User: What is the starting design, and how does it sit on its target?

Model: It is a 93-residue helical minibinder, and the target is a bacterial 6-carboxy-5,6,7,8-tetrahydropterin synthase.

Target sequence: MPGRWLIGVTLDFSASHCLRNYGGKCEALHGHNFSVTVEVEGRDPDPATGLVLDFKILKTETKAVLETLDHAHLNDTPPFRDVNPSSEHIARHVFRLLAERLSPYPVRLKRVQVAEKPGQWAVYLEDEP

Starting binder: MSEEFDFEEFKIFIVVTMKNLGVSVKEAKKEVAEALKSPESFAEFLYKLGKLIEEKAPDDENLRQQYKVIMDQGKEFFKKNGYDFDEYMKALQ

Predicted starting complex, target first:
Amino acid sequence: MPGRWLIGVTLDFSASHCLRNYGGKCEALHGHNFSVTVEVEGRDPDPATGLVLDFKILKTETKAVLETLDHAHLNDTPPFRDVNPSSEHIARHVFRLLAERLSPYPVRLKRVQVAEKPGQWAVYLEDEP
Amino acid sequence: MSEEFDFEEFKIFIVVTMKNLGVSVKEAKKEVAEALKSPESFAEFLYKLGKLIEEKAPDDENLRQQYKVIMDQGKEFFKKNGYDFDEYMKALQ
């Protein structure tokens, strides 16, 4: 089997959230600086550049997704009116938006990791079709 | 291990609240920096923020809760710096 490459970037965004409990009440409103790491899988690097994907492109597309969340109260931001804005759900949301933005490039979004604190993270992955 | 008050998270929370009221992030960060220079500037900021909430969203319970969190955390911030913030708030009523 031929080898594959993973490349990734880490960016941040700041937001507030709470996790709703019984009866829909917010438990402890907090602001966080969320760390987001994304990884894409590629085949052969471009012979002219040696790159699977330019890190500047990956950063730009990721930043565009995170700007929709940056300095928002996540609970009022779709889809988080209906689901708790946990790190798990934030990771899935970012994954789905970023996968759409990356569709013009010859890469596959592999995983998105979201951490609201150092050492506490959630990852969303999707299997190959 | 006890949870420590995180002043960066406090500042983020204020900026988010102001953005929800139509203040740009850049302007909100500037105003938060000025507000946190003293209990007096923070009390003045809280008065202005409260008036803005009443003007733009008088029935928004989430914003009223956010305002209370900002006030309570601001009291904690200045208390750690040796100020009696409650006296300043009463003087501004």

The prediction cannot settle on where this binder sits. All structures and binding changes here are computed by a structure prediction model, not measured. Each trial is compared with the incumbent, the best design so far.

User: What does K19Y/Q65M do to the binder?

Model: Predicted binding is reduced. Helix 1 trades a lysine for an aromatic ring and helix 4 a glutamine for methionine, but neither design docks reliably, so no contact explains the loss.

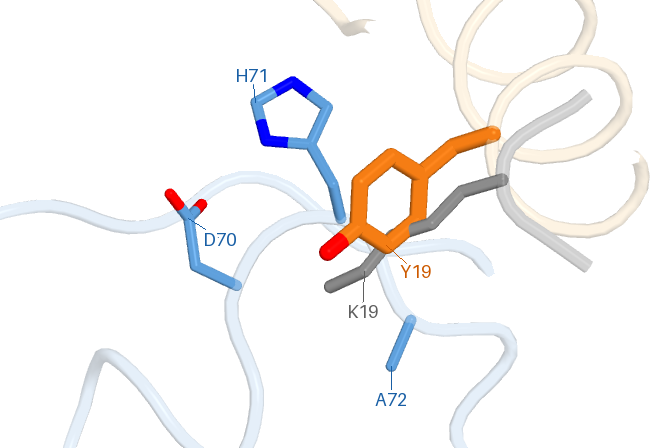
K19Y is shown near target D70, H71 and A72, with the old side chain gray, the new one orange and target residues blue. Dashes in these pictures mark polar contacts in a single prediction; a bond that most other predictions lack is treated as absent in the text.

User: How about E3D/K19P?

Model: The pair comes out behind in the prediction, again without a dependable placement. E3D shortens an acidic loop residue. Proline at 19 could distort helix 1, though its effect isn't isolated.

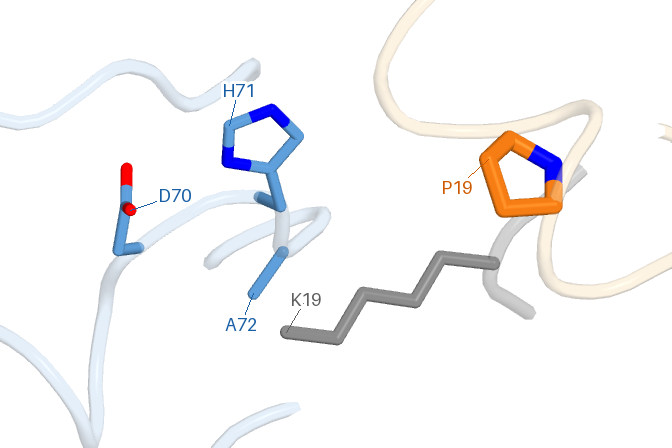
K19P is shown with target D70, H71 and A72.

User: And V25T, in helix 2?

Model: It reduces predicted binding. Threonine keeps valine's branched shape and replaces a methyl with a hydroxyl, but the interface is too uncertain to show why that matters.

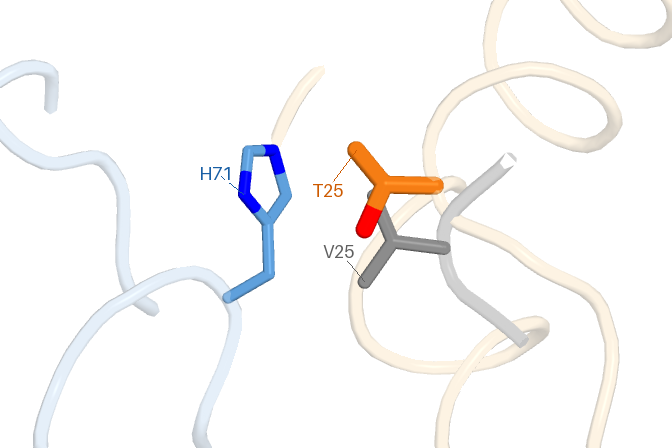
V25T is shown beside target H71.

User: What happens with K19Q?

Model: It falls behind in the prediction. The side chain stays polar but loses its positive charge, and the binder still has no settled position.

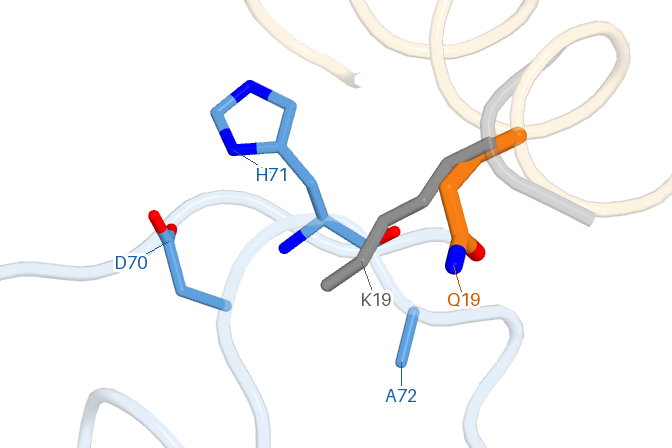
K19Q is shown with target D70, H71 and A72.

User: What about E9Y/F13Q, both in helix 1?

Model: Predicted binding drops. One site gains an aromatic ring while the next turn loses one. With docking unresolved, neither mutation can be singled out.

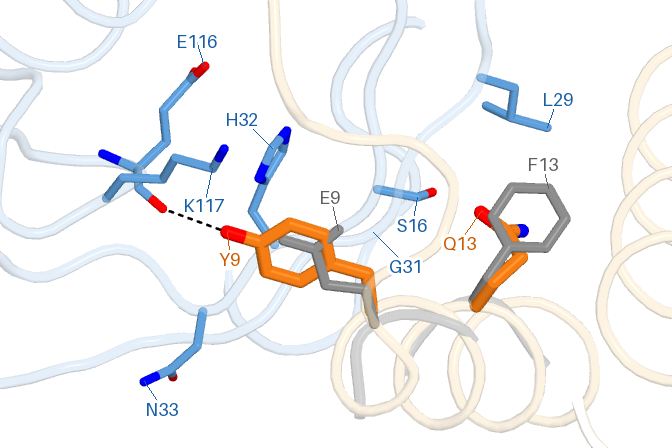
E9Y/F13Q is shown with target residues including S16, L29, G31, H32 and K117.

User: Does E3G make a difference?

Model: Predicted binding is essentially unchanged. Glycine removes a charge and should loosen the loop near the binder's N-terminus, but placement stays uncertain. The starting design remains the incumbent.

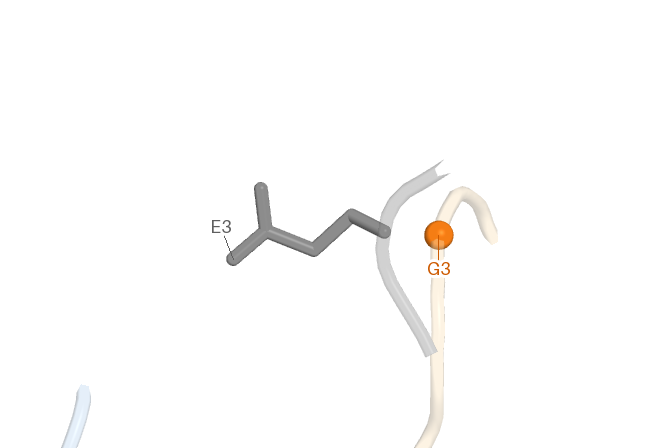
E3G is shown with the old binder laid onto the new pose and no target residue close enough to draw.

User: And I12V?

Model: It comes out about level in the prediction. Trimming one carbon from this helix 1 residue keeps it hydrophobic and leaves the docking unresolved.

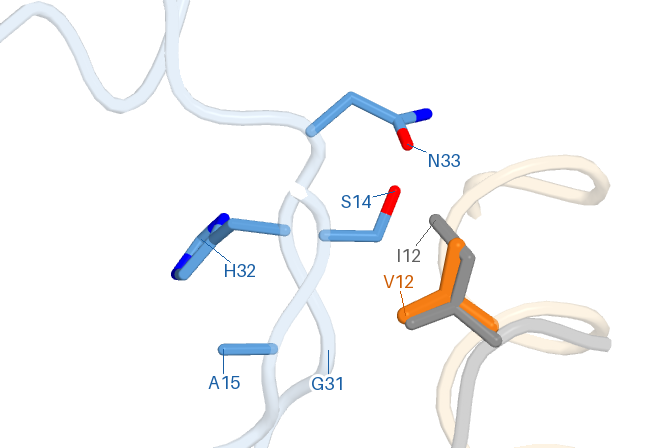
I12V is shown with target S14, A15, G31, H32 and N33.

User: What about reversing a charge with E9K?

Model: Predicted binding is reduced. This may reflect a preference for glutamate over lysine here, but there are no trustworthy contacts to confirm a reason.

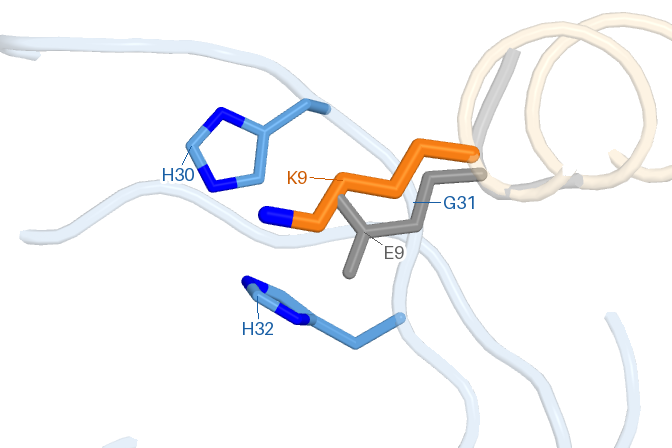
E9K is shown with target H30, G31 and H32.

User: How does K19R fare?

Model: It leaves predicted binding about the same, still without a clear interface. Arginine keeps the positive charge, while every variant that removes it falls behind. That suggests the charge is useful, although only K19Q tests its removal alone.

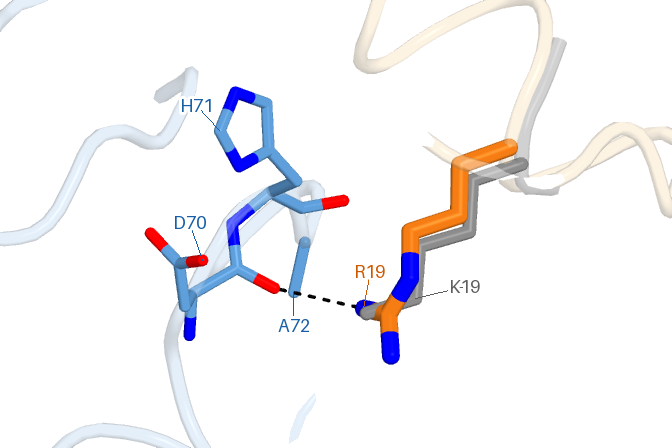
K19R is shown with target D70, H71 and A72.

User: What does Q66S do?

Model: The prediction shows no real change. A smaller polar side chain in helix 4 gives the binder no firmer placement, and the mutation is not kept.

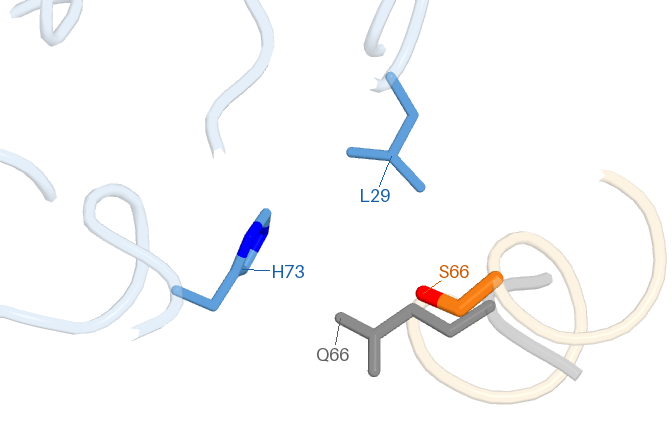
Q66S is shown with target L29 and H73.

User: And F13N?

Model: Predicted binding is improved, and the binder now docks in a defined way. Its N13, in helix 1, hydrogen bonds to the backbone of G31 in a target strand, while binder I12 rests against target S14, A15, G31 and H32.

Glycine has no side chain to shield its backbone, so a short amide can reach it. Phenylalanine's ring cannot make that bond, which plausibly explains the gain. F13N becomes the incumbent.

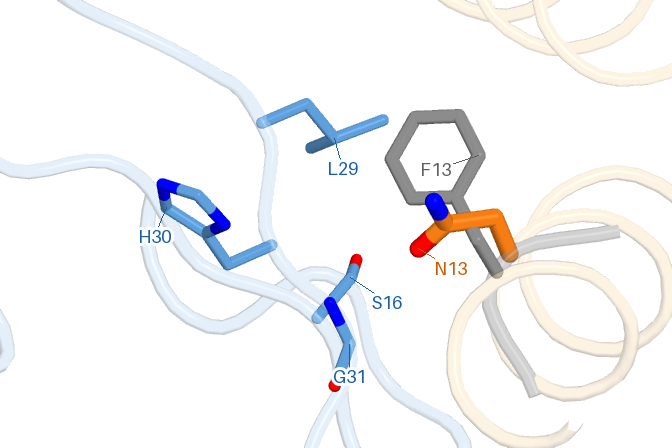
F13N is shown with target S16, L29, H30 and G31.

User: From there, what does I12H/N13T do?

Model: It comes out far behind in the prediction. The defined docking disappears, and with it any evidence of the I12 packing or the bond to target G31. Histidine is more polar than isoleucine, and threonine is shorter than asparagine and lacks its amide. Either could be responsible.

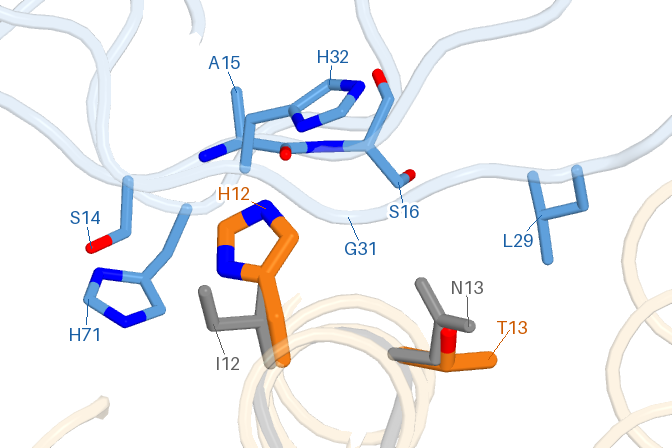
I12H/N13T, laid onto the earlier design's pose, is shown with target residues including S14, A15, G31 and H32.

User: What about N13Y alone?

Model: Predicted binding is sharply reduced, and the placement becomes uncertain again. Tyrosine can hydrogen bond, but its hydroxyl sits at the far end of a bulky ring. Together with the original phenylalanine, this suggests that the space beside target G31 suits a compact amide better than an aromatic. N13 stays.

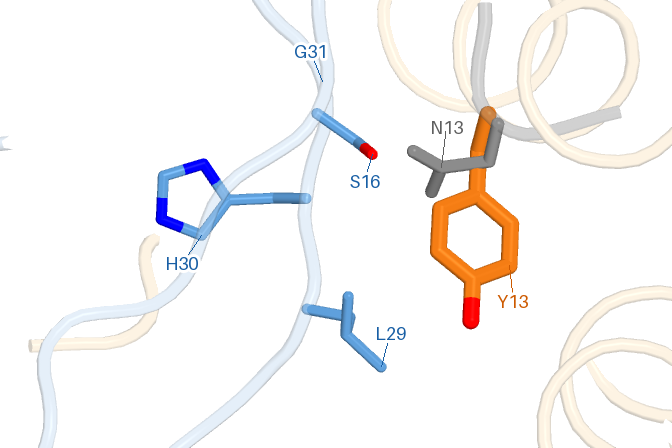
N13Y is shown with target S16, L29, H30 and G31.

User: How does Q65W fare?

Model: It comes out ahead in the prediction. Binder Q65, in helix 4, has no consistent partner on the target, whereas tryptophan lies against the loop residues C18, C26, A28 and L29. Their side chains are largely nonpolar, so a broad ring probably covers them better than a flexible amide.

Binder Q66 also gains contact with target L29, and binder I12 with target N33. The incumbent is now F13N/Q65W.

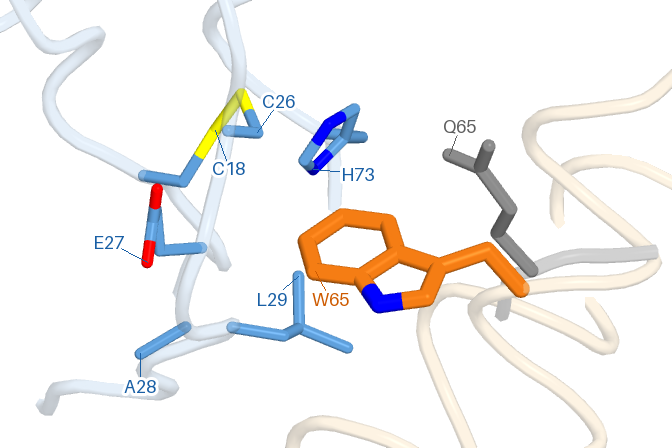
Q65W is shown with target C18, C26, E27, A28, L29 and H73.

User: What about V69S, one turn along that helix?

Model: Predicted binding is about unchanged. Serine touches target L29, as valine does. Elsewhere, binder Q73 gains a hydrogen bond to the L29 backbone and binder Q66 reaches target H73. Binder E9 gains a bond to target H32 but stops packing against H30.

The new contacts may merely offset a smaller hydrophobic surface at 69. The incumbent keeps its valine.

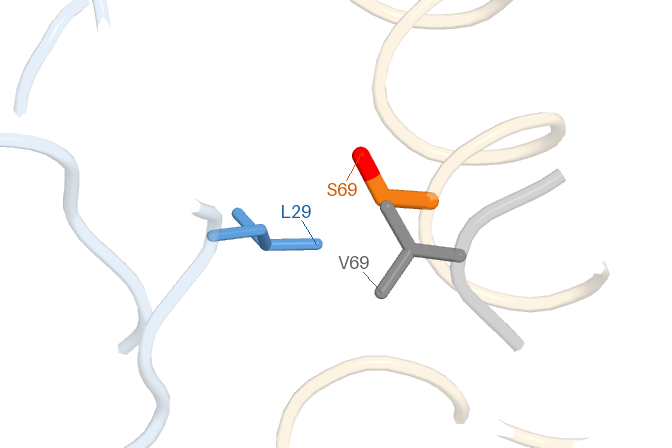
V69S is shown beside target L29.

User: And T17A/N20Q?

Model: The pair improves predicted binding. Both sit in helix 1. Position 17 makes no persistent target contact as threonine or alanine. Binder N20 only grazes target H73, and the longer Q20 grazes both H73 and D76. Binder Q66 also comes to rest against H73.

These small shifts don't clearly explain the gain. Alanine and glutamine both favor helices more than the residues they replace, so a steadier helix is one possibility. Neither mutation is tested alone, and both join the incumbent.

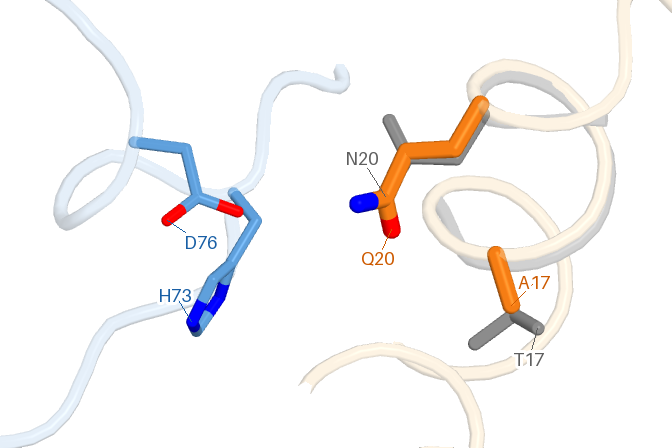
T17A/N20Q is shown with target H73 and D76.

User: What happens with W65F?

Model: The two designs are roughly tied in the prediction. Phenylalanine keeps the contacts with target C26, A28 and L29 but no longer reaches C18. A smaller aromatic ring therefore seems sufficient, and the C18 contact dispensable. W65 stays in the incumbent.

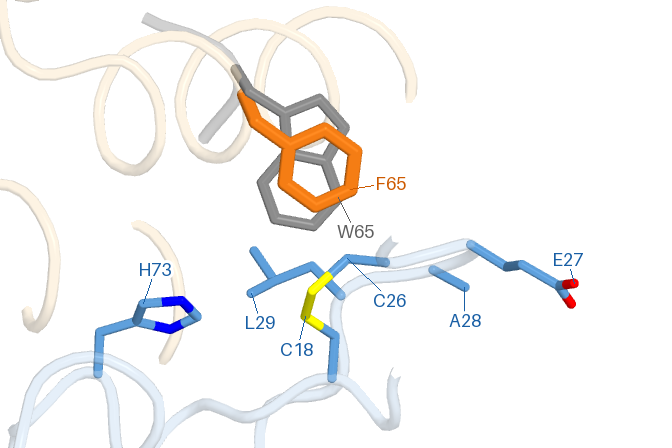
W65F is shown with target C18, C26, E27, A28, L29 and H73.

User: What does V25T do on this incumbent?

Model: Predicted binding holds about steady. Threonine sits against target H71 just as valine does, consistent with their similar shapes. Hydrogen bonds from binder E9 to target H30 and from binder N62 to target D76 disappear at no evident cost.

The same mutation falls behind on the starting design, so its effect appears to depend on the background. It is not carried forward.

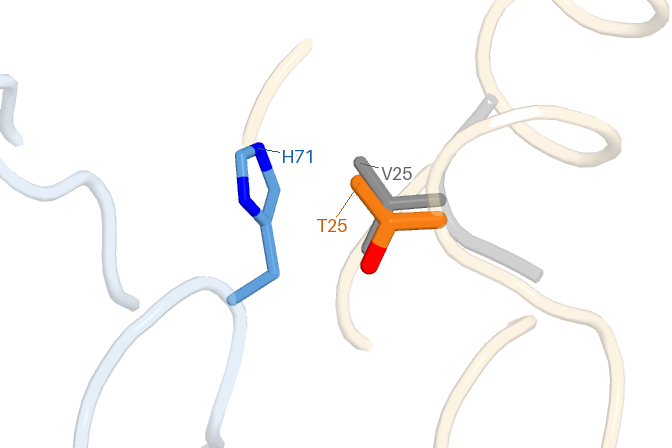
V25T is shown next to target H71.

User: How about N62S/V69S?

Model: This pair comes out ahead in the prediction and becomes the incumbent. In helix 4, binder N62 hydrogen bonds to target H73 and D76, while the shorter S62 keeps only the bond to D76. A hydroxyl is a good donor for that carboxylate.

Binder S69 retains the contact with target L29, and binder Q73 gains a bond to the L29 backbone. Binder E9 leaves target H30 and bonds to H32 instead. Similar shifts accompany V69S alone without a predicted gain, so N62S may contribute. However, that trial lacks T17A/N20Q and N62S is never tested alone, so the credit stays with the pair.

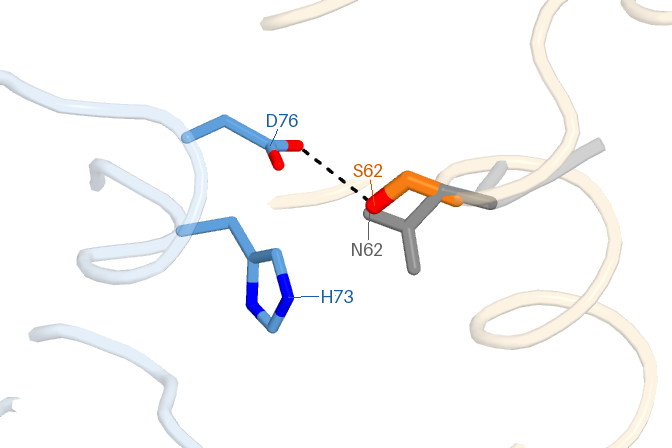
N62S is shown with target H73 and D76.

User: Which design is best overall?

Model: The one carrying F13N/T17A/N20Q/N62S/Q65W/V69S. Its predicted binding is greatly improved over the start, and its interface is modelled with confidence.

Final binder: MSEEFDFEEFKINIVVAMKQLGVSVKEAKKEVAEALKSPESFAEFLYKLGKLIEEKAPDDESLRWQYKSIMDQGKEFFKKNGYDFDEYMKALQ

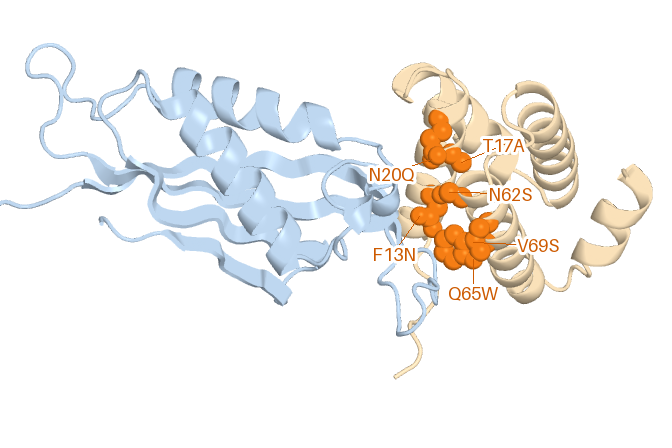
The final complex shows the target in pale blue and the binder in pale orange, with side chains that differ from the start as orange spheres.

User: So what does this target want from a binder?

Model: The predictions favor an interface built mainly from helices 1 and 4, with the clearest preferences at two binder positions. Position 13 favors asparagine, which bonds to the backbone of target G31 and touches L29. Position 65 favors an aromatic ring, tryptophan or phenylalanine, over target C26, A28 and L29.

Along helix 1, the best design has nonpolar I12 against target S14, A15, G31 and H32, and V16 against A15, S16 and H71 through H73. Binder V15, K19 and helix 2's V25 gather around target H71. Polar groups add hydrogen bonds, from binder E9 to target H32 and from K19 to the target's D70 backbone.

Along helix 4, serines at 62 and 69 are favored together, meeting target D76 and L29 respectively. Binder Q66 lies against target L29 and H73, and binder Q73 bonds to the L29 backbone. The A17/Q20 pair is also favored despite little direct contact. Several supporting residues, including V15, V16 and Q73, are never varied, so their ideal side chains are unknown.

The predictions argue most strongly against an aromatic at 13 and against I12H/N13T. More tentatively, since those trials lack a defined interface, they disfavor lysine at 9 and losing the positive charge at 19.